User: How does a small binder cover a patch of prolines, methionines and aromatic rings while accommodating the acidic side chains around it? The target is Activator of Hsp90 ATPase homologue 1/2-like C-terminal domain-containing protein.

Target sequence: MKADLRFDFLVDMQKSSLTVRREFAAKRQLVWDCHTKRELLDQWFAPKPLTTKTKHMEFKEGGYWHYAMITPDGESFWSRLDYQKINPIDGYAALDAFSDEAGAVNPDMPRARWDVTFTDAKERTLVTTVVLYNSPEDVQKVIDMGMKDGMTSTMERLDELLLALAGRDALA

Starting minibinder, 71 residues: MAEKVKIKFYTTDGKSYEVELLDDMTFSEVKKEMRRVLKENGVPEELSSSPLFFYSLAGFYAELLARRKRR

Predicted starting complex, target first:
């Protein structure tokens, strides 16, 4: 079923970037909501078996999303996205950072820039995510750490959420 | 039947470590084994509790799950 959904994972070492293109079987508004509402992000954003818990989310330019990923045995680690540009339903740009529980950005850790766009593909949505790192070495490290499999897991989790949400709408 | 999987783990100091896992390990077992290898190599405990450690752990666990599906 998901085999016909587009999934490209493209590495550009010269630009120190990753480009991910993934089709989702849902209309753009719903896919946008899943990326921009804390109650939906908490259900899919972490790769299995981790869970996501939002502490703060202010989805506007200059706002931020502060969240933890939680392991099955209760350990947690914190991150934040600081939103730089928001074009409603079309896309957003943000700076990704590790943080502490209080929301302080960890200055000793690298940041990545995320540019996420949402385009219609008939009854589907194509999400294009460009992640810019500081160096080609950082890109190689994240690839070696299993980034593609981790992102595959989170995107399959989003597939499951979208299906569940569509089922609720179909009953109405 | 469990199969052996070798992975390479990077720490923020730019060093790498090979870890041998079994593809039927739980998340907790993978975490313990990764921490054991880092401790045996004298890596400070702060590095095995950092966000980068947990992102790496999640990525490798996702790889183990993918291998199970292909078996």
């Amino acid at each position: 079923m998901k085999a016909d959904l587009r999934f490209d994972f493209l590495v550009d070492m010269q630009k120190s970037s990753l480009t991910v293109r993934r089709e989702f079987a849902a209309k753009r508004q719903l896919v946008w909501d899943c990326h921009t509402k804390r109650e939906l992000l908490d259900q899919w954003f972490a790769p299995k078996p981790l869970t996501t818990k939002t502490k703060h989310m202010e989805f506007k330019e200059g706002g931020y999303w502060h969240y933890a990923m939680i392991t099955p045995d209760g350990e947690s680690f914190w991150s934040r996205l600081d939103y730089q540009k928001i074009n409603p339903i079309d896309g957003y740009a943000a700076l990704d950072a590790f943080s502490d529980e209080a929301g302080a950005v960890n200055p000793d850790m690298p940041r990545a820039r995320w540019d996420v766009t949402f385009t219609d593909a008939k009854e589907r949505t194509l999400v294009t995510t460009v992640v810019l790192y500081n160096s080609p070495e950082d890109v190689q490290k994240v690839i070696d750490m299993g980034m593609k499999d981790g992102m595959t897991s989170t995107m399959e989790r989003l597939d499951e959420l979208l299906l569940a949400l569509a089922g609720r709408d179909a009953l109405a | 039947m469990a199969e052996k999987v070798k992975i390479k783990f990077y720490t923020t100091d730019g060093k790498s470590y090979e870890v041998e896992l079994l593809d039927d390990m739980t998340f907790s077992e993978v975490k313990k084994e990764m921490r054991r290898v880092l401790k045996e190599n004298g890596v400070p405990e702060e590095l095995s509790s950092s966000p980068l450690f947990f992102y790496s752990l999640a990525g490798f666990y996702a790889e183990l799950l993918a291998r199970r599906k292909r078996r």

Reply: It has to balance nonpolar packing against the cost of taking charges out of water. Every structure and binding outcome here is computed rather than measured.

User: The binder's Ser56, in helix 3, rests against target Met145. What is the net effect of Ser56Asn?

Reply: No net effect on binding is predicted. Asparagine keeps the Met145 contact, so either small polar residue seems to fit. The starting design remains the running best.

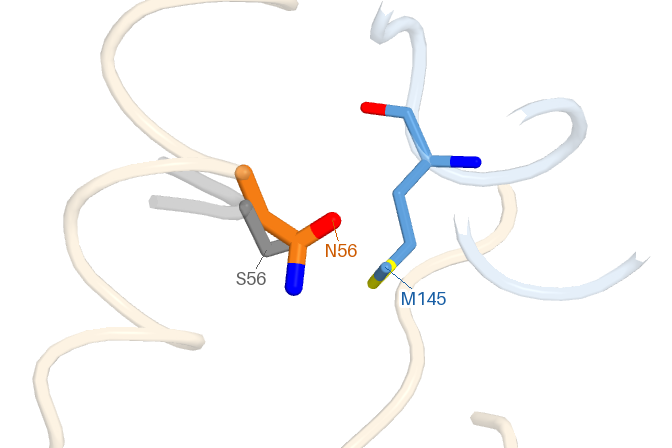
Ser56Asn beside target Met145, with the old side chain gray, the new one orange and target residues blue. In every panel, a dashed line is a polar contact in that particular model; the description keeps to bonds found in a majority of the models.

User: Phe60, on the same helix, also lies against target Met145. Is Phe60Ala a better binder, worse or equivalent?

Reply: A far better binder, as modelled, and the new running best. Alanine only grazes Met145. Binder Lys8 gains a salt bridge to target Asp144, while binder Leu52 and Ala58 lose contact with target Phe98 and Leu50, respectively. The bulky ring may have hindered the binder's seating.

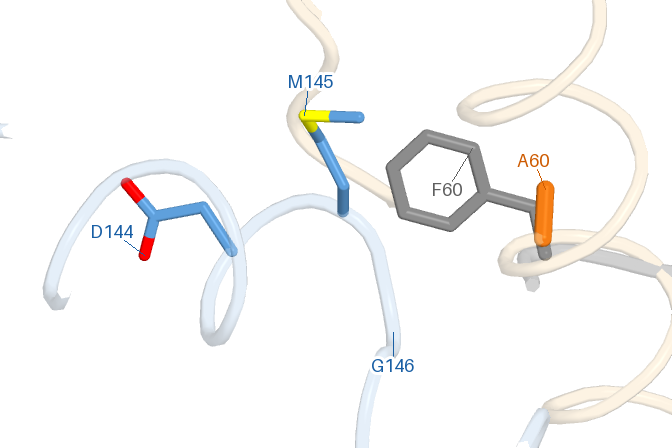
Phe60Ala with target Asp144, Met145 and Gly146.

User: How would you characterise Tyr61Phe, where the helix 3 tyrosine meets target Pro49?

Reply: Predicted binding is unchanged, so tyrosine stays. Phenylalanine also covers Pro49, suggesting that the hydroxyl adds little.

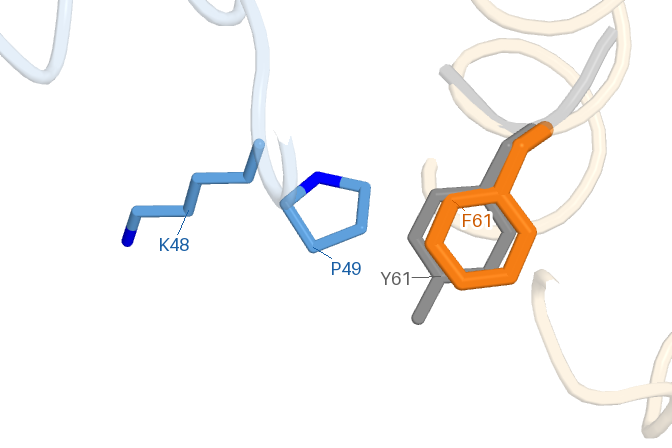
Tyr61Phe with target Lys48 and Pro49.

User: Binder Glu63, in helix 3, sits near the like charge of target Asp149. What does Glu63Asp do overall?

Reply: It has no net effect in the predictions and is not kept. The shorter side chain still puts a negative charge beside Asp149.

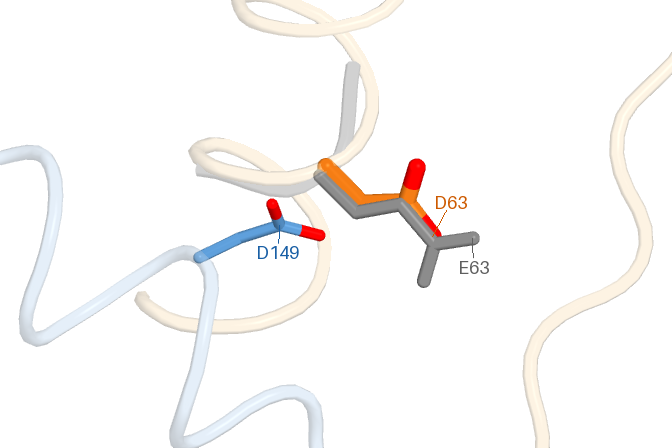
Glu63Asp beside target Asp149.

User: Ala66, further along helix 3, just brushes target Asp149. How do you rate Ala66Gly?

Reply: It is a better predicted binder and becomes the running best. Glycine makes no lasting target contact, and binder Thr12 loses its packing against target Met109, so the contacts do not explain the gain.

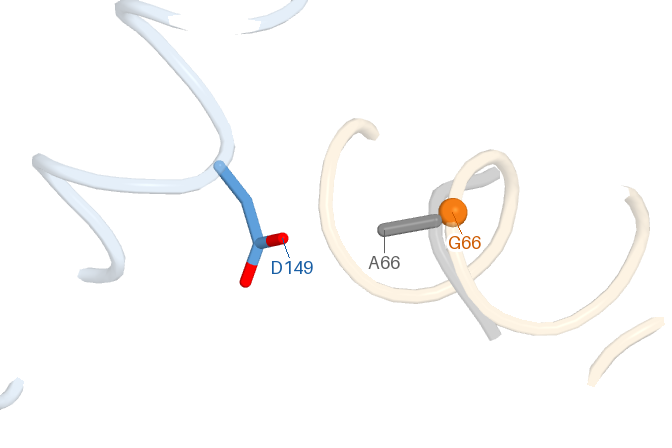
Ala66Gly near target Asp149.

User: Arg35, in binder helix 1, forms a salt bridge with target Glu75. What is the outcome of Arg35Phe?

Reply: Binding is predicted to be severely impaired, so arginine stays. No reliable bound arrangement emerges, plausibly because a neutral ring cannot replace the charge pairing.

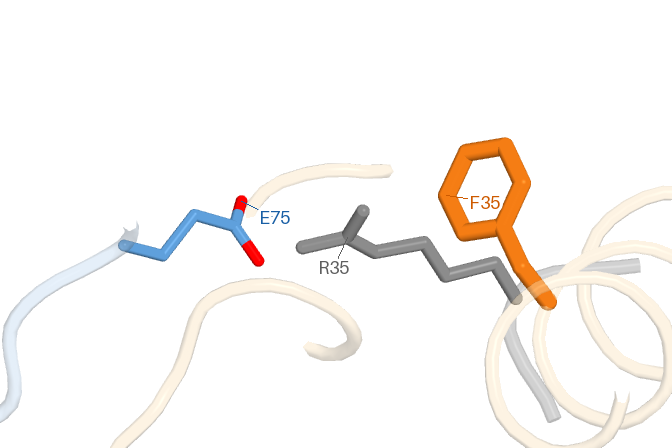
Arg35Phe with target Glu75.

User: Tyr55, in helix 3, touches target Phe77 and Phe98 and hydrogen-bonds to target Ser79. Is Tyr55Lys a net gain or loss?

Reply: A net gain in computed binding, and it is carried forward. Lysine retains only the Phe98 contact. Binder Thr12 regains target Met109, while binder Lys8 loses its bridge to target Asp144. A flexible chain may suit this spot by laying its carbons against the ring and leaving its charge in water.

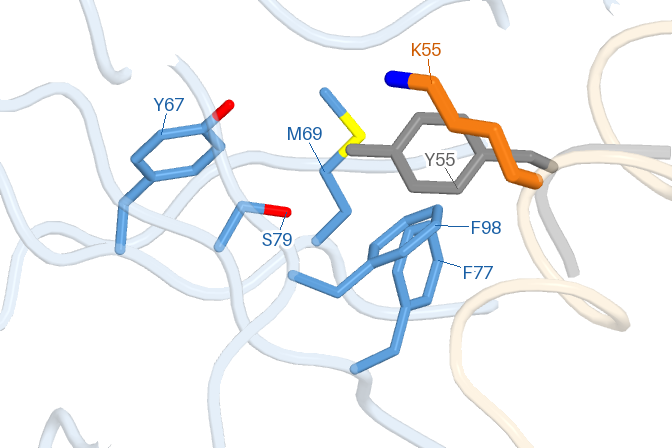
Tyr55Lys among target Tyr67, Met69, Phe77, Ser79 and Phe98.

User: Back at binder Tyr61, which covers target Pro49, is Tyr61Glu better, worse or equivalent?

Reply: It is predicted to bind far worse and is set aside. The variant cannot be placed on the target with confidence. Since tyrosine and phenylalanine both serve, Pro49 probably favors an aromatic face over a carboxylate.

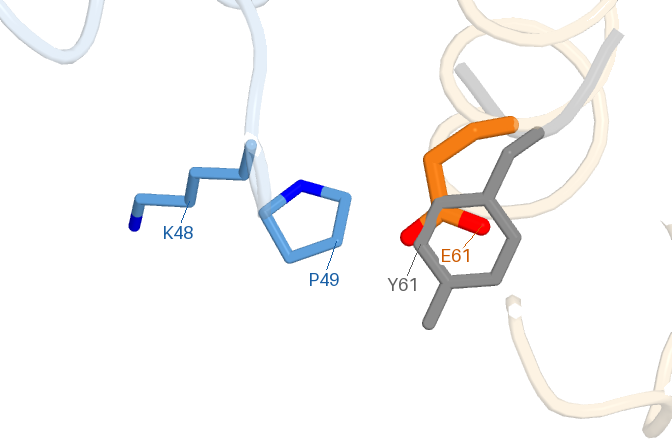
Tyr61Glu, laid onto the earlier design's pose, with target Lys48 and Pro49.

User: Lys31, in helix 1, makes salt bridges to target Asp73 and Glu75. Characterise Lys31Leu.

Reply: Modelled binding is greatly impaired, and lysine stays. Leucine hardly reaches either acid. Binder Lys8 recovers its bridge to target Asp144, but that apparently cannot make up for the missing positive charge here.

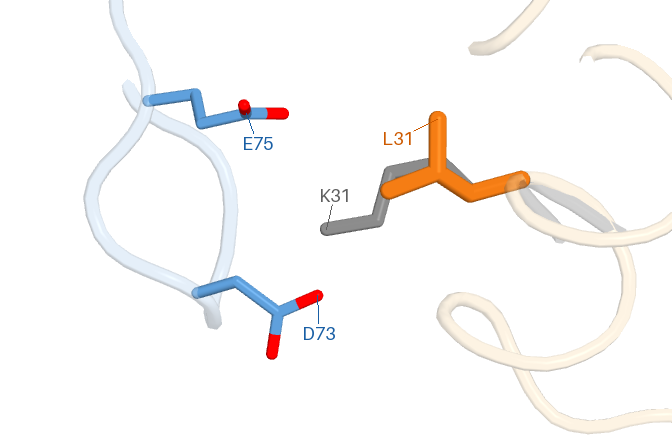
Lys31Leu with target Asp73 and Glu75.

User: Binder Glu63 lies against target Asp149, acid beside acid. What is the net effect of Glu63Ser?

Reply: None is predicted, so the running best stands. Serine keeps the contact and hydrogen-bonds to Asp149, but that bond may merely replace one with water.

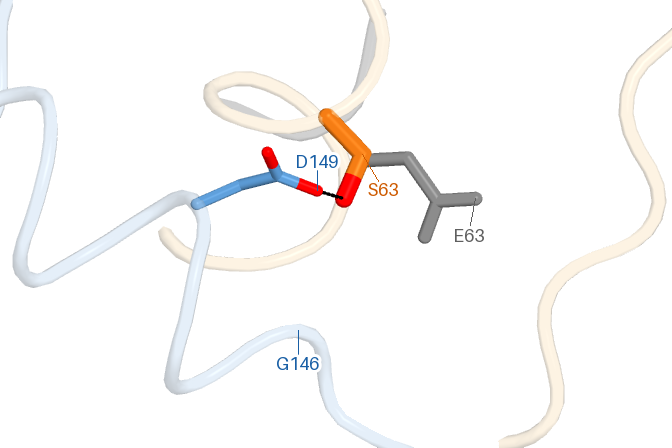
Glu63Ser with target Gly146 and Asp149.

User: Evaluate Glu63Lys, which reverses the charge next to target Asp149.

Reply: It is an equivalent binder by prediction, and glutamate stays. Lysine touches Asp149 and hydrogen-bonds to the backbone of target Asp144. Binder Lys55 picks up target Phe77, while binder Leu52 loses target Phe98, a contact present in the running best. With acidic, neutral and basic residues ranking alike, charge at position 63 seems to matter little.

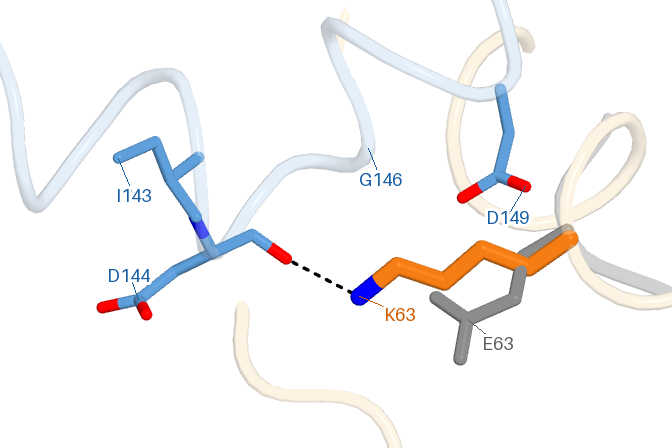
Glu63Lys with target Ile143, Asp144, Gly146 and Asp149.

User: Binder Lys55 leans on target Phe98. How does Lys55Ile turn out?

Reply: Predicted binding is impaired, so lysine is retained. Isoleucine touches both target Phe77 and Phe98, and binder Lys8 bridges to target Asp144, so the contacts alone do not explain the loss. Lysine outranks both tyrosine and isoleucine, perhaps through its flexibility or charge.

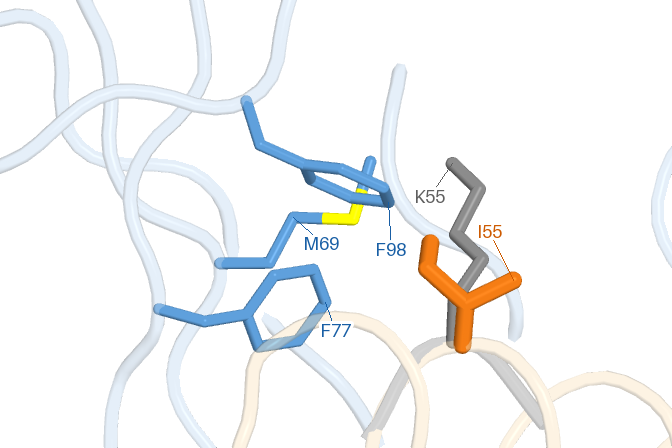
Lys55Ile with target Met69, Phe77 and Phe98.

User: Pro51, early in helix 3, nestles against target Phe77 and Phe98. What is the net result of Pro51Trp?

Reply: A large net loss in expected binding, so proline stays. The prediction settles on no dependable complex. Tryptophan may be too large for the space, and proline's rigid backbone may also help shape the helix's start.

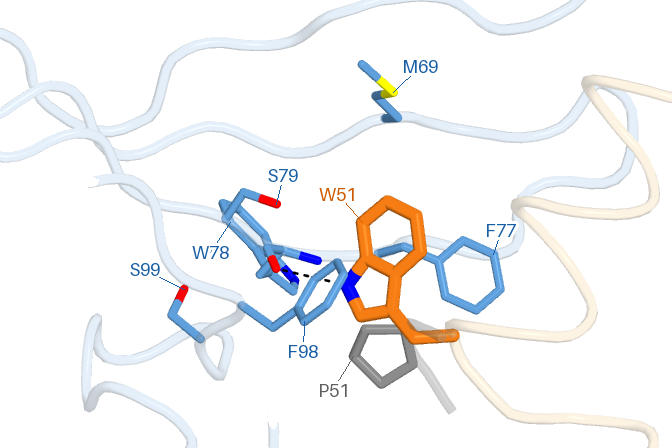
Pro51Trp among target Met69, Phe77, Trp78, Ser79, Phe98 and Ser99.

User: Phe27, in helix 1, contacts target Pro49, Leu50, Thr71 and Pro72. Is Phe27Leu better, worse or equivalent?

Reply: A far worse binder in the predictions, and it is not adopted. Its placement on the target is uncertain. Leucine is nonpolar too, so the ring's breadth is probably what spans these residues.

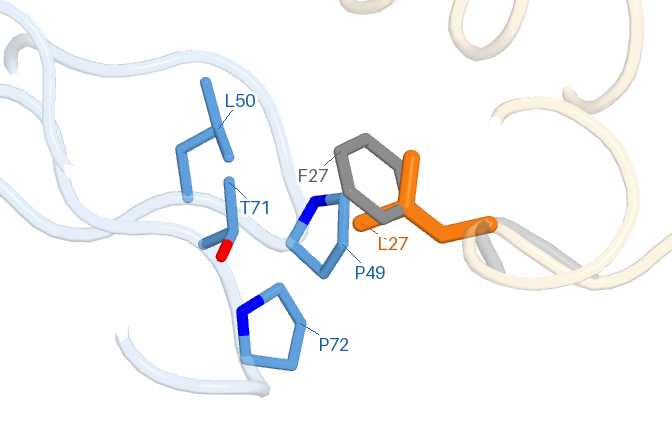
Phe27Leu, laid onto the earlier design's pose, with target Pro49, Leu50, Thr71 and Pro72.

User: Tyr10, in binder strand 1, lies across target Lys141, Asp144 and Met145 and hydrogen-bonds to Asp144. What is the outcome of Tyr10Asp?

Reply: Computed binding is sharply impaired, so tyrosine remains. Aspartate only skims Lys141, though binder Pro51 gains contact with target Met109. Losing the packing and hydrogen bond, while bringing an acid toward Asp144, probably accounts for the drop.

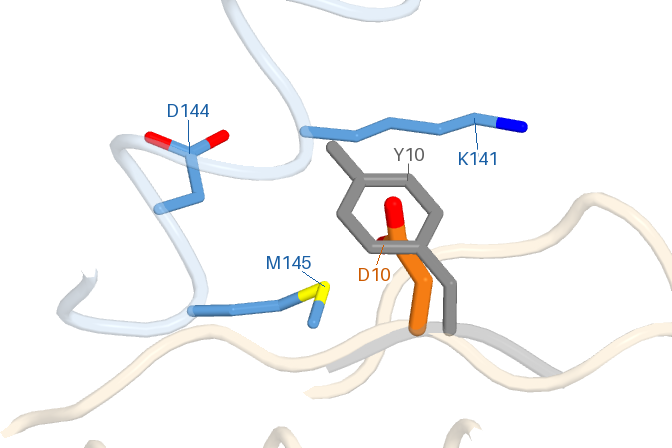
Tyr10Asp with target Lys141, Asp144 and Met145.

User: Which variant is best overall?

Reply: Phe60Ala + Ala66Gly + Tyr55Lys. With these substitutions it is predicted to bind far better than the start, and its interface is confidently modelled.

Final sequence: MAEKVKIKFYTTDGKSYEVELLDDMTFSEVKKEMRRVLKENGVPEELSSSPLFFKSLAGAYAELLGRRKRR

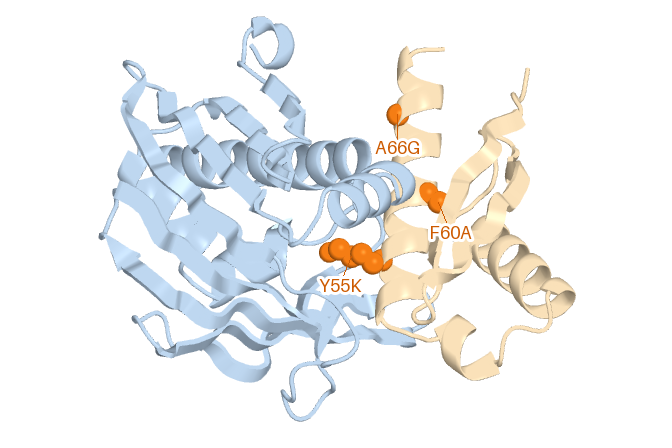
The final complex, with the target pale blue, the binder pale orange and Phe60Ala + Ala66Gly + Tyr55Lys as orange spheres.

User: What does this target want from a binder?

Reply: The predictions favor aromatic rings at binder positions 10, 27 and 61: tyrosine against target Asp144 and Met145, phenylalanine spanning target Pro49 and Pro72, and either ring over Pro49, respectively. They also favor positive side chains at binder 31 and 35, facing the target's Asp73 and Glu75 patch, and a compact proline at binder 51 against target Phe77 and Phe98.

Elsewhere on binder helix 3, they prefer small residues at 60 and 66 and lysine at 55, while 56 and 63 tolerate the polar alternatives tried. They argue against bulky rings at 51 or 60, acids at 10 or 61, leucine at 27, and nonpolar replacements at 31, 35 or 55.